# Nanobody mutations against a Halobacteriales DUF7344 domain

A tryptophan on one of the target's helices is the most distinctive residue of this site, which also offers aspartates, arginines and aliphatic side chains. The target is a DUF7344 domain-containing protein from Halobacteriales, and the binder is a 112-residue nanobody. All structures and binding effects are computed and would need confirming by experiment.

Target sequence: MTHGVDEATVRDKRLEDAGIDSNRLGDALDDPHCQYLLQYLRDTTGSASISDCATYVVSQITDSPQEEVSDDVLRRVQTWFYHGQLPMLDEHGVVEFDPDSRTVRLADDSPV

Starting nanobody: EVQLVESGGGLVQAGGSLRLSCVASGIIGSRYTFAWYRQPPGNERDWVATIFRRSANYADSVKGRFTVSRDNAKNTLYLQMNSLEPEDTATYYCWDFYNLIWGQGTLVTVSS

Computed backbone of the complex, before any changes:
């Protein structure tokens, strides 16, 4: 087994073994935005707000203090998370997303 | 510095199609997440679609009608818009989630 390609291949096979569509979810799990989001959720007790998730993710991508992240950038990431990323991750059992309260948590039976 | 340039906008009748392009001045490798947003006249920018590698998520209002794709050899992202409706009238912007930059936008006007 070598470098990061081997890790993605192992994960995709594991998802297939669990009956999950590895094409779409596998691409998401390789996206740095999703990786930081899931890292944050793993380190958070209980649910996190979408606002806190977006703030963390942007701060990590930009290597900047959370206080310095632009409100405009945060709104764009939150909109994407709310309408796209989180519904998709919820559909695949990775997270539990509550759009009414705008909170998310890692699913107990997450395949990843 | 990375720059994004959108093109392909114009006037089209309802039911018609347009293909938008977003050309990046830098290499848009498989690790970059890109999105299309749109700003209807007098409104805020709304999320339309996001792509990472070959996998895309779409806003409900465009799902089934719009398709996002990328051509890494040409450093170009595309938005194929079919079955256009007057409500699709907006300036369309390409967004780079890694570098956190916009293109200048391209205007799409859909007449009834």
């Amino acid at each position: 087994m070598t470098h990061g390609v081997d890790e993605a291949t192992v994960r995709d096979k594991r998802l297939e073994d669990a009956g999950i569509d590895s094409n779409r979810l596998g691409d998401a799990l390789d996206d740095p935005h999703c990786q930081y989001l899931l890292q944050y959720l793993r380190d958070t007790t209980g649910s996190a707000s979408i606002s806190d998730c977006a703030t963390y993710v942007v701060s990590q991508i930009t290597d900047s203090p959370q206080e310095e992240v632009s409100d405009d950038v945060l709104r764009r990431v939150q909109t994407w998370f709310y309408h796209g990323q989180l519904p998709m991750l919820d559909e695949h059992g990775v997270v539990e997303f509550d759009p009414d309260s705008r909170t998310v948590r890692l699913a107990d039976d997450s395949p990843v | 510095e990375v720059q994004l340039v959108e093109s392909g906008g114009g006037l089209v009748q309802a039911g018609g199609s347009l293909r938008l392009s977003c050309v990046a001045s830098g290499i848009i490798g498989s690790r970059y997440t890109f999105a299309w947003y749109r700003q209807p006249p007098g409104n805020e920018r709304d999320w339309v679609a996001t792509i990472f590698r070959r996998s895309a998520n779409y806003a409900d209002s465009v799902k089934g009608r719009f398709t996002v794709s990328r051509d890494n050899a040409k450093n170009t992202l595309y938005l194929q818009m079919n079955s256009l409706e007057p409500e699709d009238t907006a300036t369309y912007y390409c967004w780079d989630f890694y570098n956190l930059i916009w293109g200048q936008g391209t205007l799409v006007t859909v007449s009834s």

Positions are numbered sequentially along each chain, not by an antibody scheme. Each design mutates the reference, the best binder so far, and is compared with it.

## S to R at position 55 and Y to R at position 98

Binder S55, in CDR2, lies against target R24 and hydrogen-bonds to D27, while Y98, in CDR3, grazes target H33 and I61. The predicted affinity with both arginines trails that of the reference. No reliable binding geometry emerges, and neither mutation can be singled out.

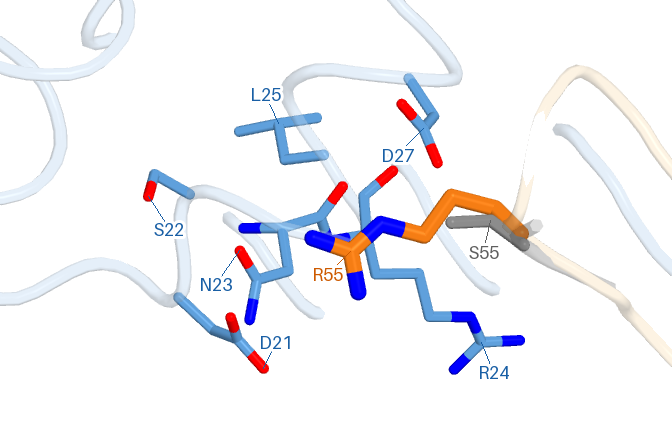
S to R at position 55, overlaid on the reference pose, with the old side chain gray, the new one orange and target residues including R24 and D27 blue. These views use one predicted model apiece and draw its polar contacts as dashes; the discussion ignores those that don't recur across predictions.

## N to R at position 57 and L to W at position 100

Binder N57, in CDR2, hydrogen-bonds to target R24, and L100, in CDR3, rests on target T62 and V73. The pair of mutations is expected to weaken binding. The complex is uncertain. Repulsion from target R24 and crowding by the tryptophan are both plausible.

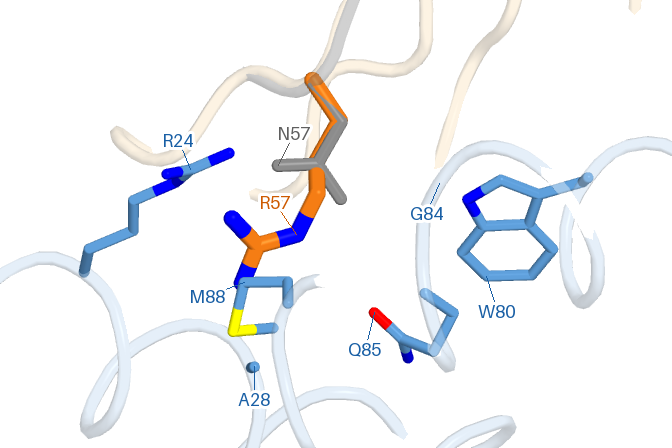
N to R at position 57, overlaid on the reference pose, near target R24, W80 and Q85.

## R to Y at position 31

Binder R31, in CDR1, only brushes target P32. The tyrosine variant is predicted to be about as able to bind. Its contact with P32 is equally faint, suggesting a peripheral position, although binder F97 loses its backbone hydrogen bond to target H33. The mutation is not kept.

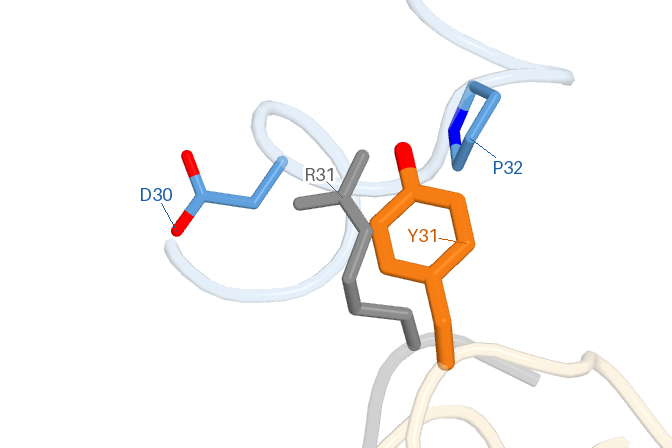
R to Y at position 31, near target D30 and P32.

## T to Y at position 33 and Y to I at position 98

Binder T33, in CDR1, hydrogen-bonds to target D31 and touches W80, while Y98 skims target H33 and I61. Compared with the reference, this design produces looser modelled binding. It cannot be placed with confidence. A tyrosine may be too large for position 33, but the mutations are not separated.

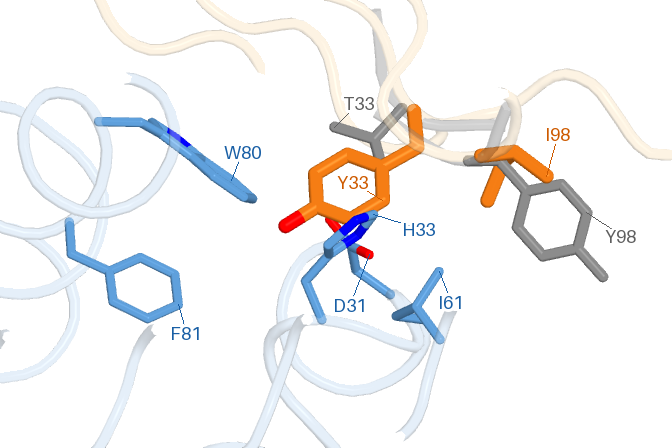
T to Y at position 33 and Y to I at position 98, overlaid on the reference pose, near target D31, H33, I61 and W80.

## L to V at position 100

Binder L100 contacts target T62 and V73. Computed for the valine alone is weaker binding, with no dependable arrangement of the complex. A shorter side chain, branched close to the backbone, probably reaches this largely nonpolar patch less well.

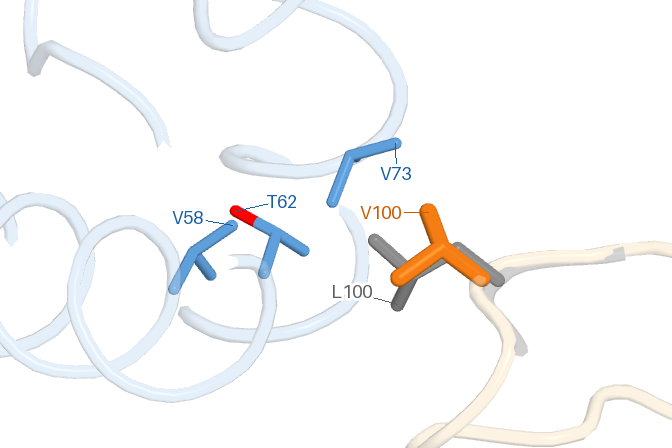
L to V at position 100, near target V58, T62 and V73.

## F to Y at position 52 and F to N at position 97

Binder F52, in CDR2, covers target D27, D30, D31 and P32. F97, in CDR3, lies against target H33, V77 and W80, and its backbone hydrogen-bonds to H33. Together the mutations decrease predicted affinity. The binding mode is unresolved, though asparagine would put a polar amide against largely nonpolar surface.

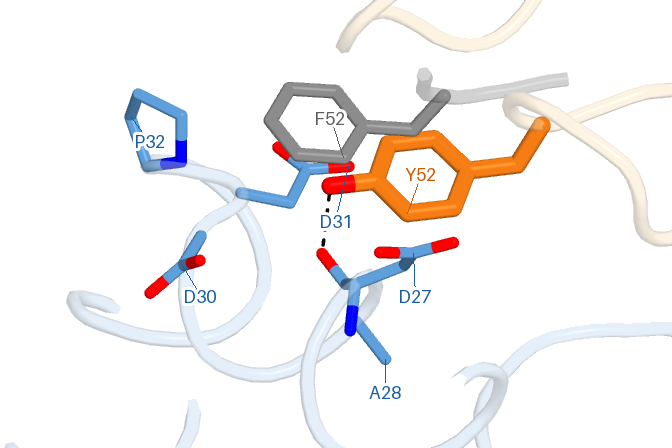
F to Y at position 52, near target D27, D30, D31 and P32.

## F to Y at position 52

Here the binder's ring over target D27, D30, D31 and P32 gains a hydroxyl with no other mutation. The predicted affinity roughly equals that of the reference, which stays in place. Y52 keeps those contacts and hydrogen-bonds to the D30 backbone, while binder F97 loses its bond to target H33. This tolerance points to N97 as the likelier liability in the previous design.

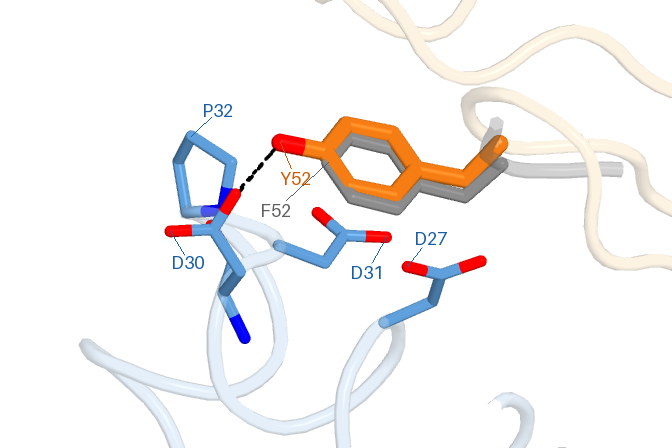
F to Y at position 52 as a single mutation, beside target D27, D30, D31 and P32.

## S to G at position 55

Binder S55 touches target R24 and hydrogen-bonds to D27. Removing its side chain is expected to weaken binding. No trustworthy complex results. Glycine offers less surface, has no hydroxyl and may loosen the CDR2 loop.

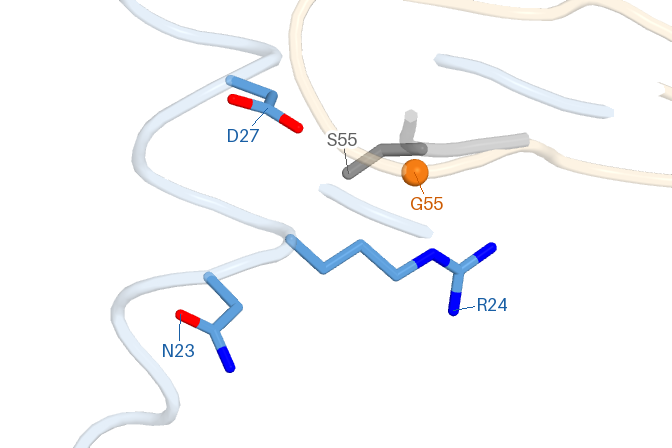
S to G at position 55, overlaid on the reference pose, near target N23, R24 and D27.

## T to I at position 33 and F to W at position 97

Binder T33 hydrogen-bonds to target D31, F97 contacts target H33 and V77, and both touch target W80. The double variant is predicted to be less able to bind. Its placement is uncertain. The lost hydroxyl or the extra bulk beside W80 could be responsible.

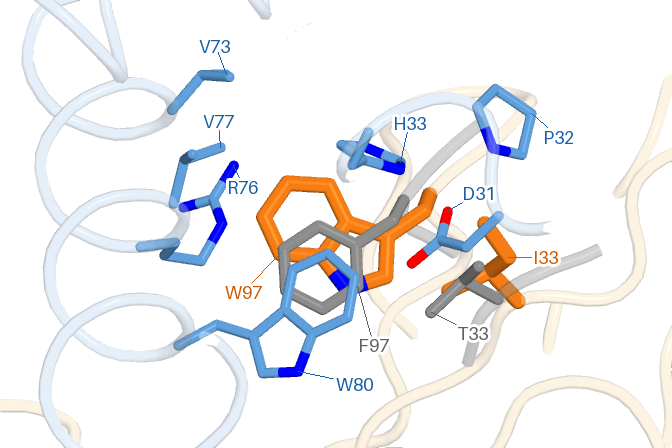
T to I at position 33 and F to W at position 97, near target D31, H33, V77 and W80.

## N to Q at position 57

Binder N57 hydrogen-bonds to target R24, and glutamine carries the same amide one carbon further out. Compared with the reference, the mutation produces much tighter modelled binding, and this design becomes the reference.

Q57 leaves R24 and hydrogen-bonds to target W80 and to both the side chain and backbone of Q85. The added reach probably lets the amide find these partners. Elsewhere, the backbones of binder R45 and R54 gain hydrogen bonds to target R76 and D27, respectively, and the like-charge approach of R45 to R76 disappears. Binder S55 loses its bond to target D27.

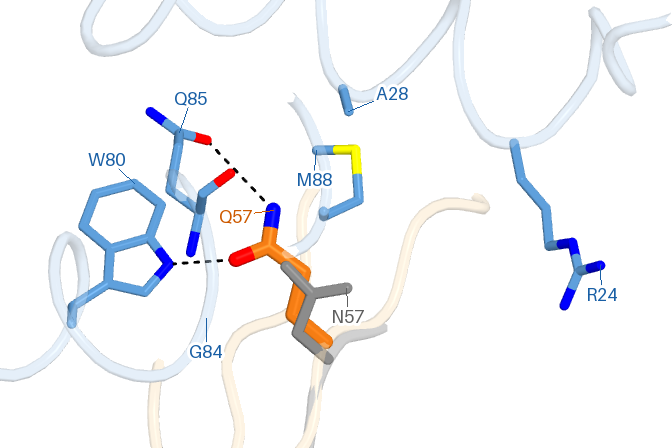
N to Q at position 57, near target R24, W80 and Q85.

## L to F at position 100

In the current reference, binder L100 rests only on target V73. Computed for phenylalanine is tighter binding, and the mutation is carried forward with Q57. The ring spreads across target V58, I61, T62 and V73. It probably buries more of this patch than leucine does, consistent with the poorer prediction for valine.

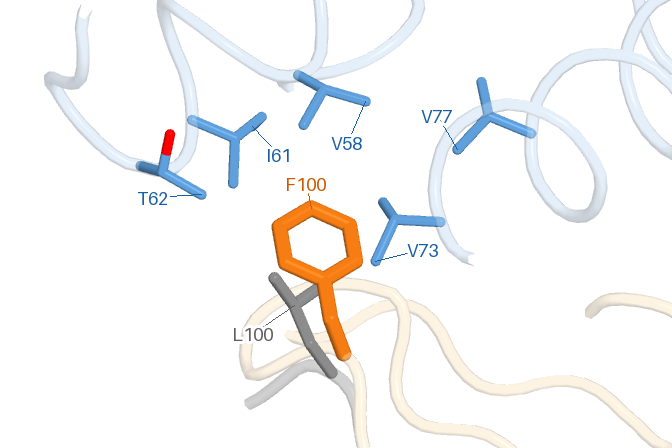
L to F at position 100, near target V58, I61, T62 and V73.

## T to F at position 33

Binder T33 now hydrogen-bonds to target D31 and H33 and touches W80. Phenylalanine decreases the predicted affinity. It contacts all of these residues but hydrogen-bonds to none. Binder T50 also loses its bond to target W80, and F52 leaves target P32, although S55 gains bonds to target D27. A small hydroxyl-bearing residue appears to suit this position, as the earlier paired mutations also allow.

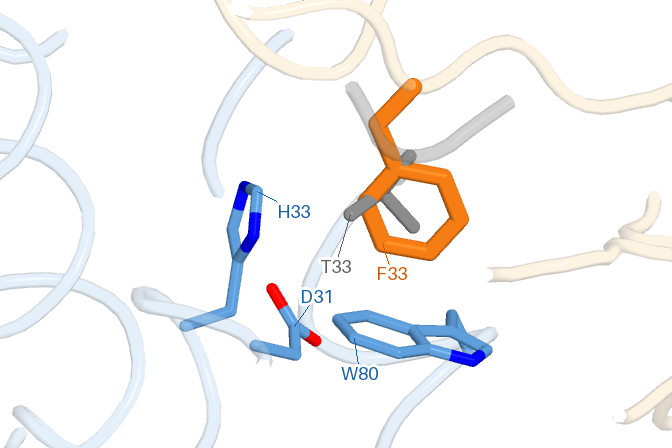
T to F at position 33, near target D31, H33 and W80.

## S to I at position 55

Binder S55 now sits against target D27 and A28. The predicted affinity with isoleucine falls far below that of the reference. I55 keeps these contacts and reaches target R24, but binder Q57 loses its bond to the target Q85 backbone, and T33 no longer lies snugly against target D31. The branched side chain may displace CDR2. With glycine also disfavored, serine seems close to the preferred size.

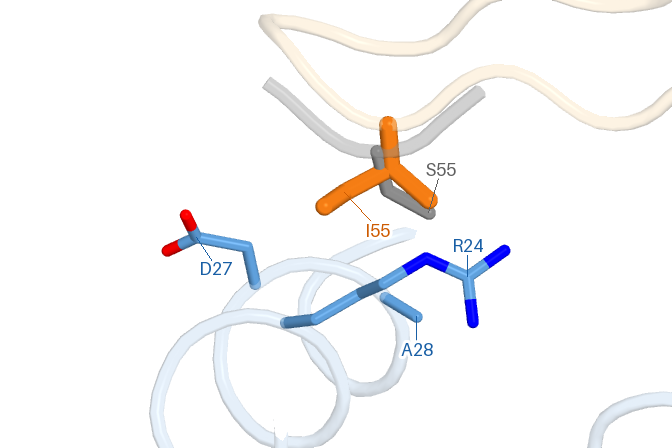
S to I at position 55, near target R24, D27 and A28.

## G to L at position 29 and F to V at position 97

Binder G29, in CDR1, has no lasting target contact, while F97 lies against target H33, V77 and W80. The pair is expected to improve binding, and both mutations enter the reference.

L29 likewise makes no stable contact. V97 keeps the backbone hydrogen bond to target H33 and still touches H33 and W80, while binder W95 takes over the contact with V77. Binder E44 gains a salt bridge to target R76, and T33 shifts its packing from target W80 to H33. The smaller valine may let its neighbors settle closer, but L29 could also act on loop shape, so neither earns sole credit.

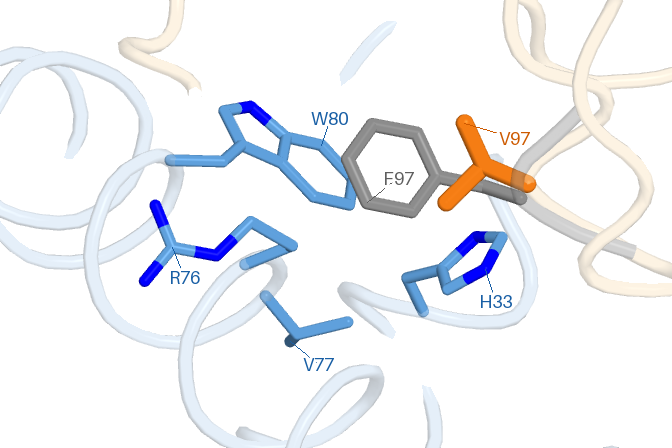
F to V at position 97, near target H33, R76, V77 and W80.

## Y to Q at position 98

Binder Y98 now rests on target I61. The glutamine variant is predicted to be about as able to bind. Q98 only grazes I61, which suggests that this contact contributes little. The reference keeps its tyrosine.

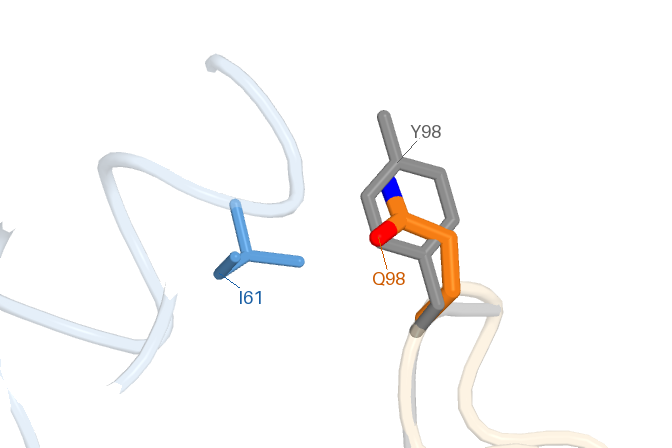
Y to Q at position 98, near target I61.

## T to A at position 50

Binder T50, in CDR2, both touches and hydrogen-bonds to target W80. Compared with the reference, alanine produces much looser modelled binding. A50 still touches W80 but cannot form the bond. Contacts also shift elsewhere, with binder T33 packing on target W80 instead of D31 and H33, and W95 leaving target V73. The threonine hydroxyl probably helps fix the binder's position around the tryptophan.

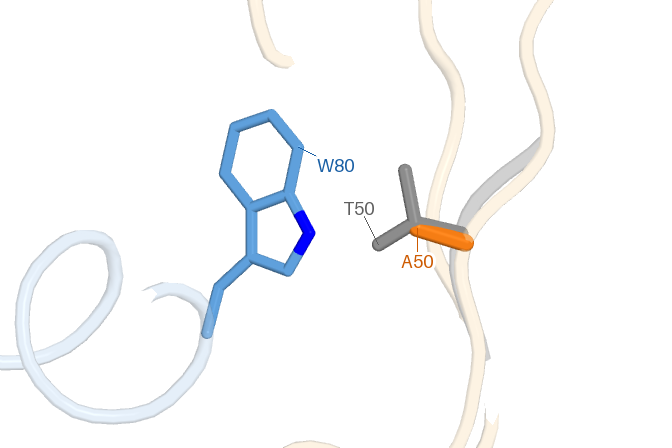
T to A at position 50, beside target W80.

## T to N at position 50 and S to E at position 55

Binder T50 hydrogen-bonds to target W80, and S55 lies against target D27 and A28. Computed for the pair is far weaker binding, with no convincing complex. Asparagine may not reproduce the hydroxyl's geometry, and glutamate would bring negative charge near D27. Their shares of the loss are unknown.

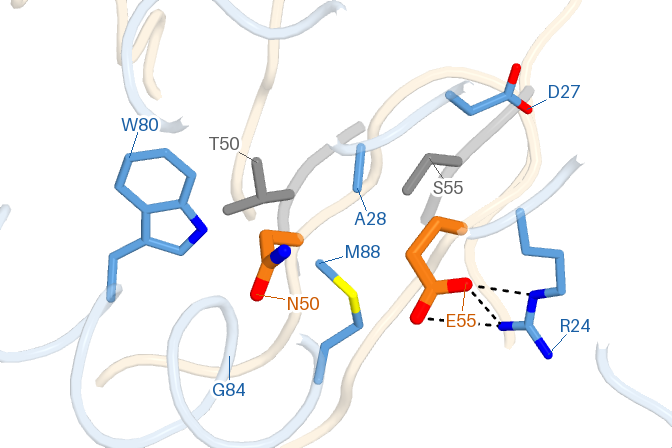
T to N at position 50 and S to E at position 55, overlaid on the reference pose, near target D27, A28 and W80.

## F to I at position 100

Binder F100 covers target V58, I61, T62 and V73. Isoleucine sharply decreases the predicted affinity. Of that patch, I100 retains only V73, though it gains a backbone hydrogen bond to target R76. Binder E44 and R45 lose their polar links to R76, and V97 loses its bond to target H33. As with valine, a side chain branched near the backbone seems unable to span the patch.

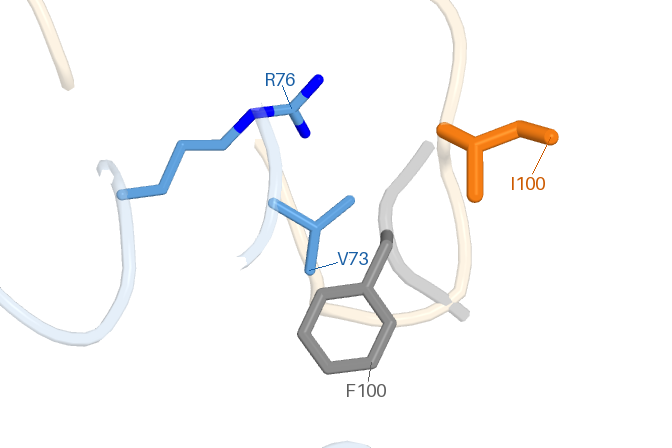
F to I at position 100, with the reference binder overlaid on the new pose, near target V73 and R76.

## A to V at position 56

Binder A56, in CDR2, makes no persistent contact with the target. The predicted affinity with valine roughly equals that of the reference. V56 also stays clear of the target, which probably explains the tolerance, and the mutation is not kept.

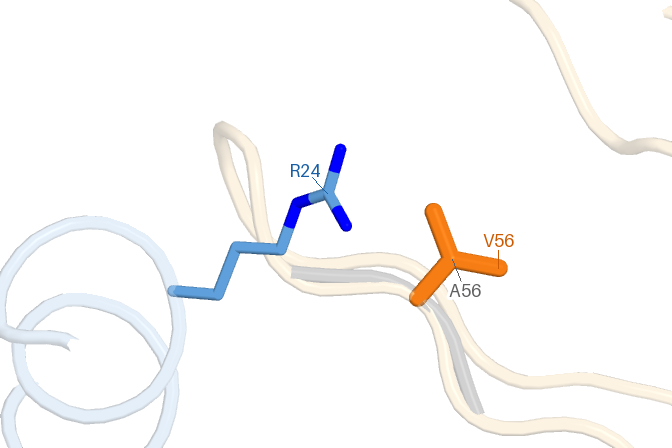
A to V at position 56, with target R24 shown.

## The final design

The best design carries G to L at position 29, N to Q at position 57, F to V at position 97 and L to F at position 100. It is predicted to bind far better than the starting nanobody, and its interface is modelled with confidence.

Final nanobody: EVQLVESGGGLVQAGGSLRLSCVASGIILSRYTFAWYRQPPGNERDWVATIFRRSAQYADSVKGRFTVSRDNAKNTLYLQMNSLEPEDTATYYCWDVYNFIWGQGTLVTVSS

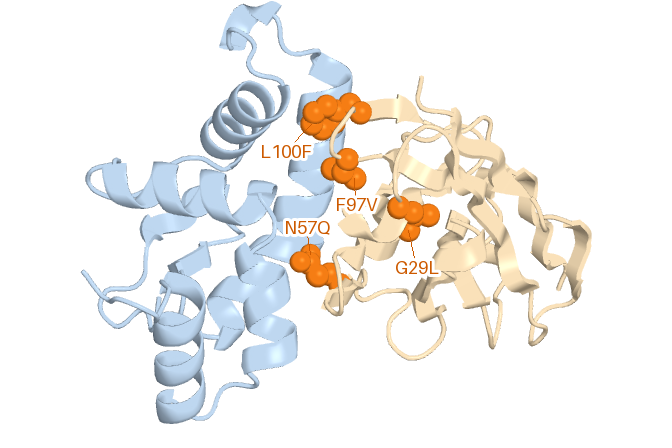
The final complex, with the target pale blue, the binder pale orange and side chains that differ from the start as orange spheres.

## What the predictions favor against this target

Around target W80, the predictions favor well-placed hydrogen bonds. Binder position 57 suits glutamine, long enough to reach target W80 and Q85. Positions 50 and 33 suit threonine, bonding to target W80 and D31, respectively. On the target's V58, I61, T62 and V73 patch, position 100 does best with phenylalanine. Position 97 accommodates nonpolar valine, favored in combination with L29.

Near the target's aspartates, serine is preferred at binder position 55, and either phenylalanine or tyrosine serves at 52. Binder R53 and R54 form salt bridges with target D30 and D27, W47 lies against target W80, and Y37, E44, R45, W95 and W102 surround target R76. These supporting residues are never mutated, so their importance is inferred from contacts alone.

The predictions argue against removing the hydroxyl at binder position 50, a bulky ring at 33, glycine or isoleucine at 55, and valine or isoleucine at 100. Positions 31, 56 and 98 tolerate the single mutations tried, with no predicted gain.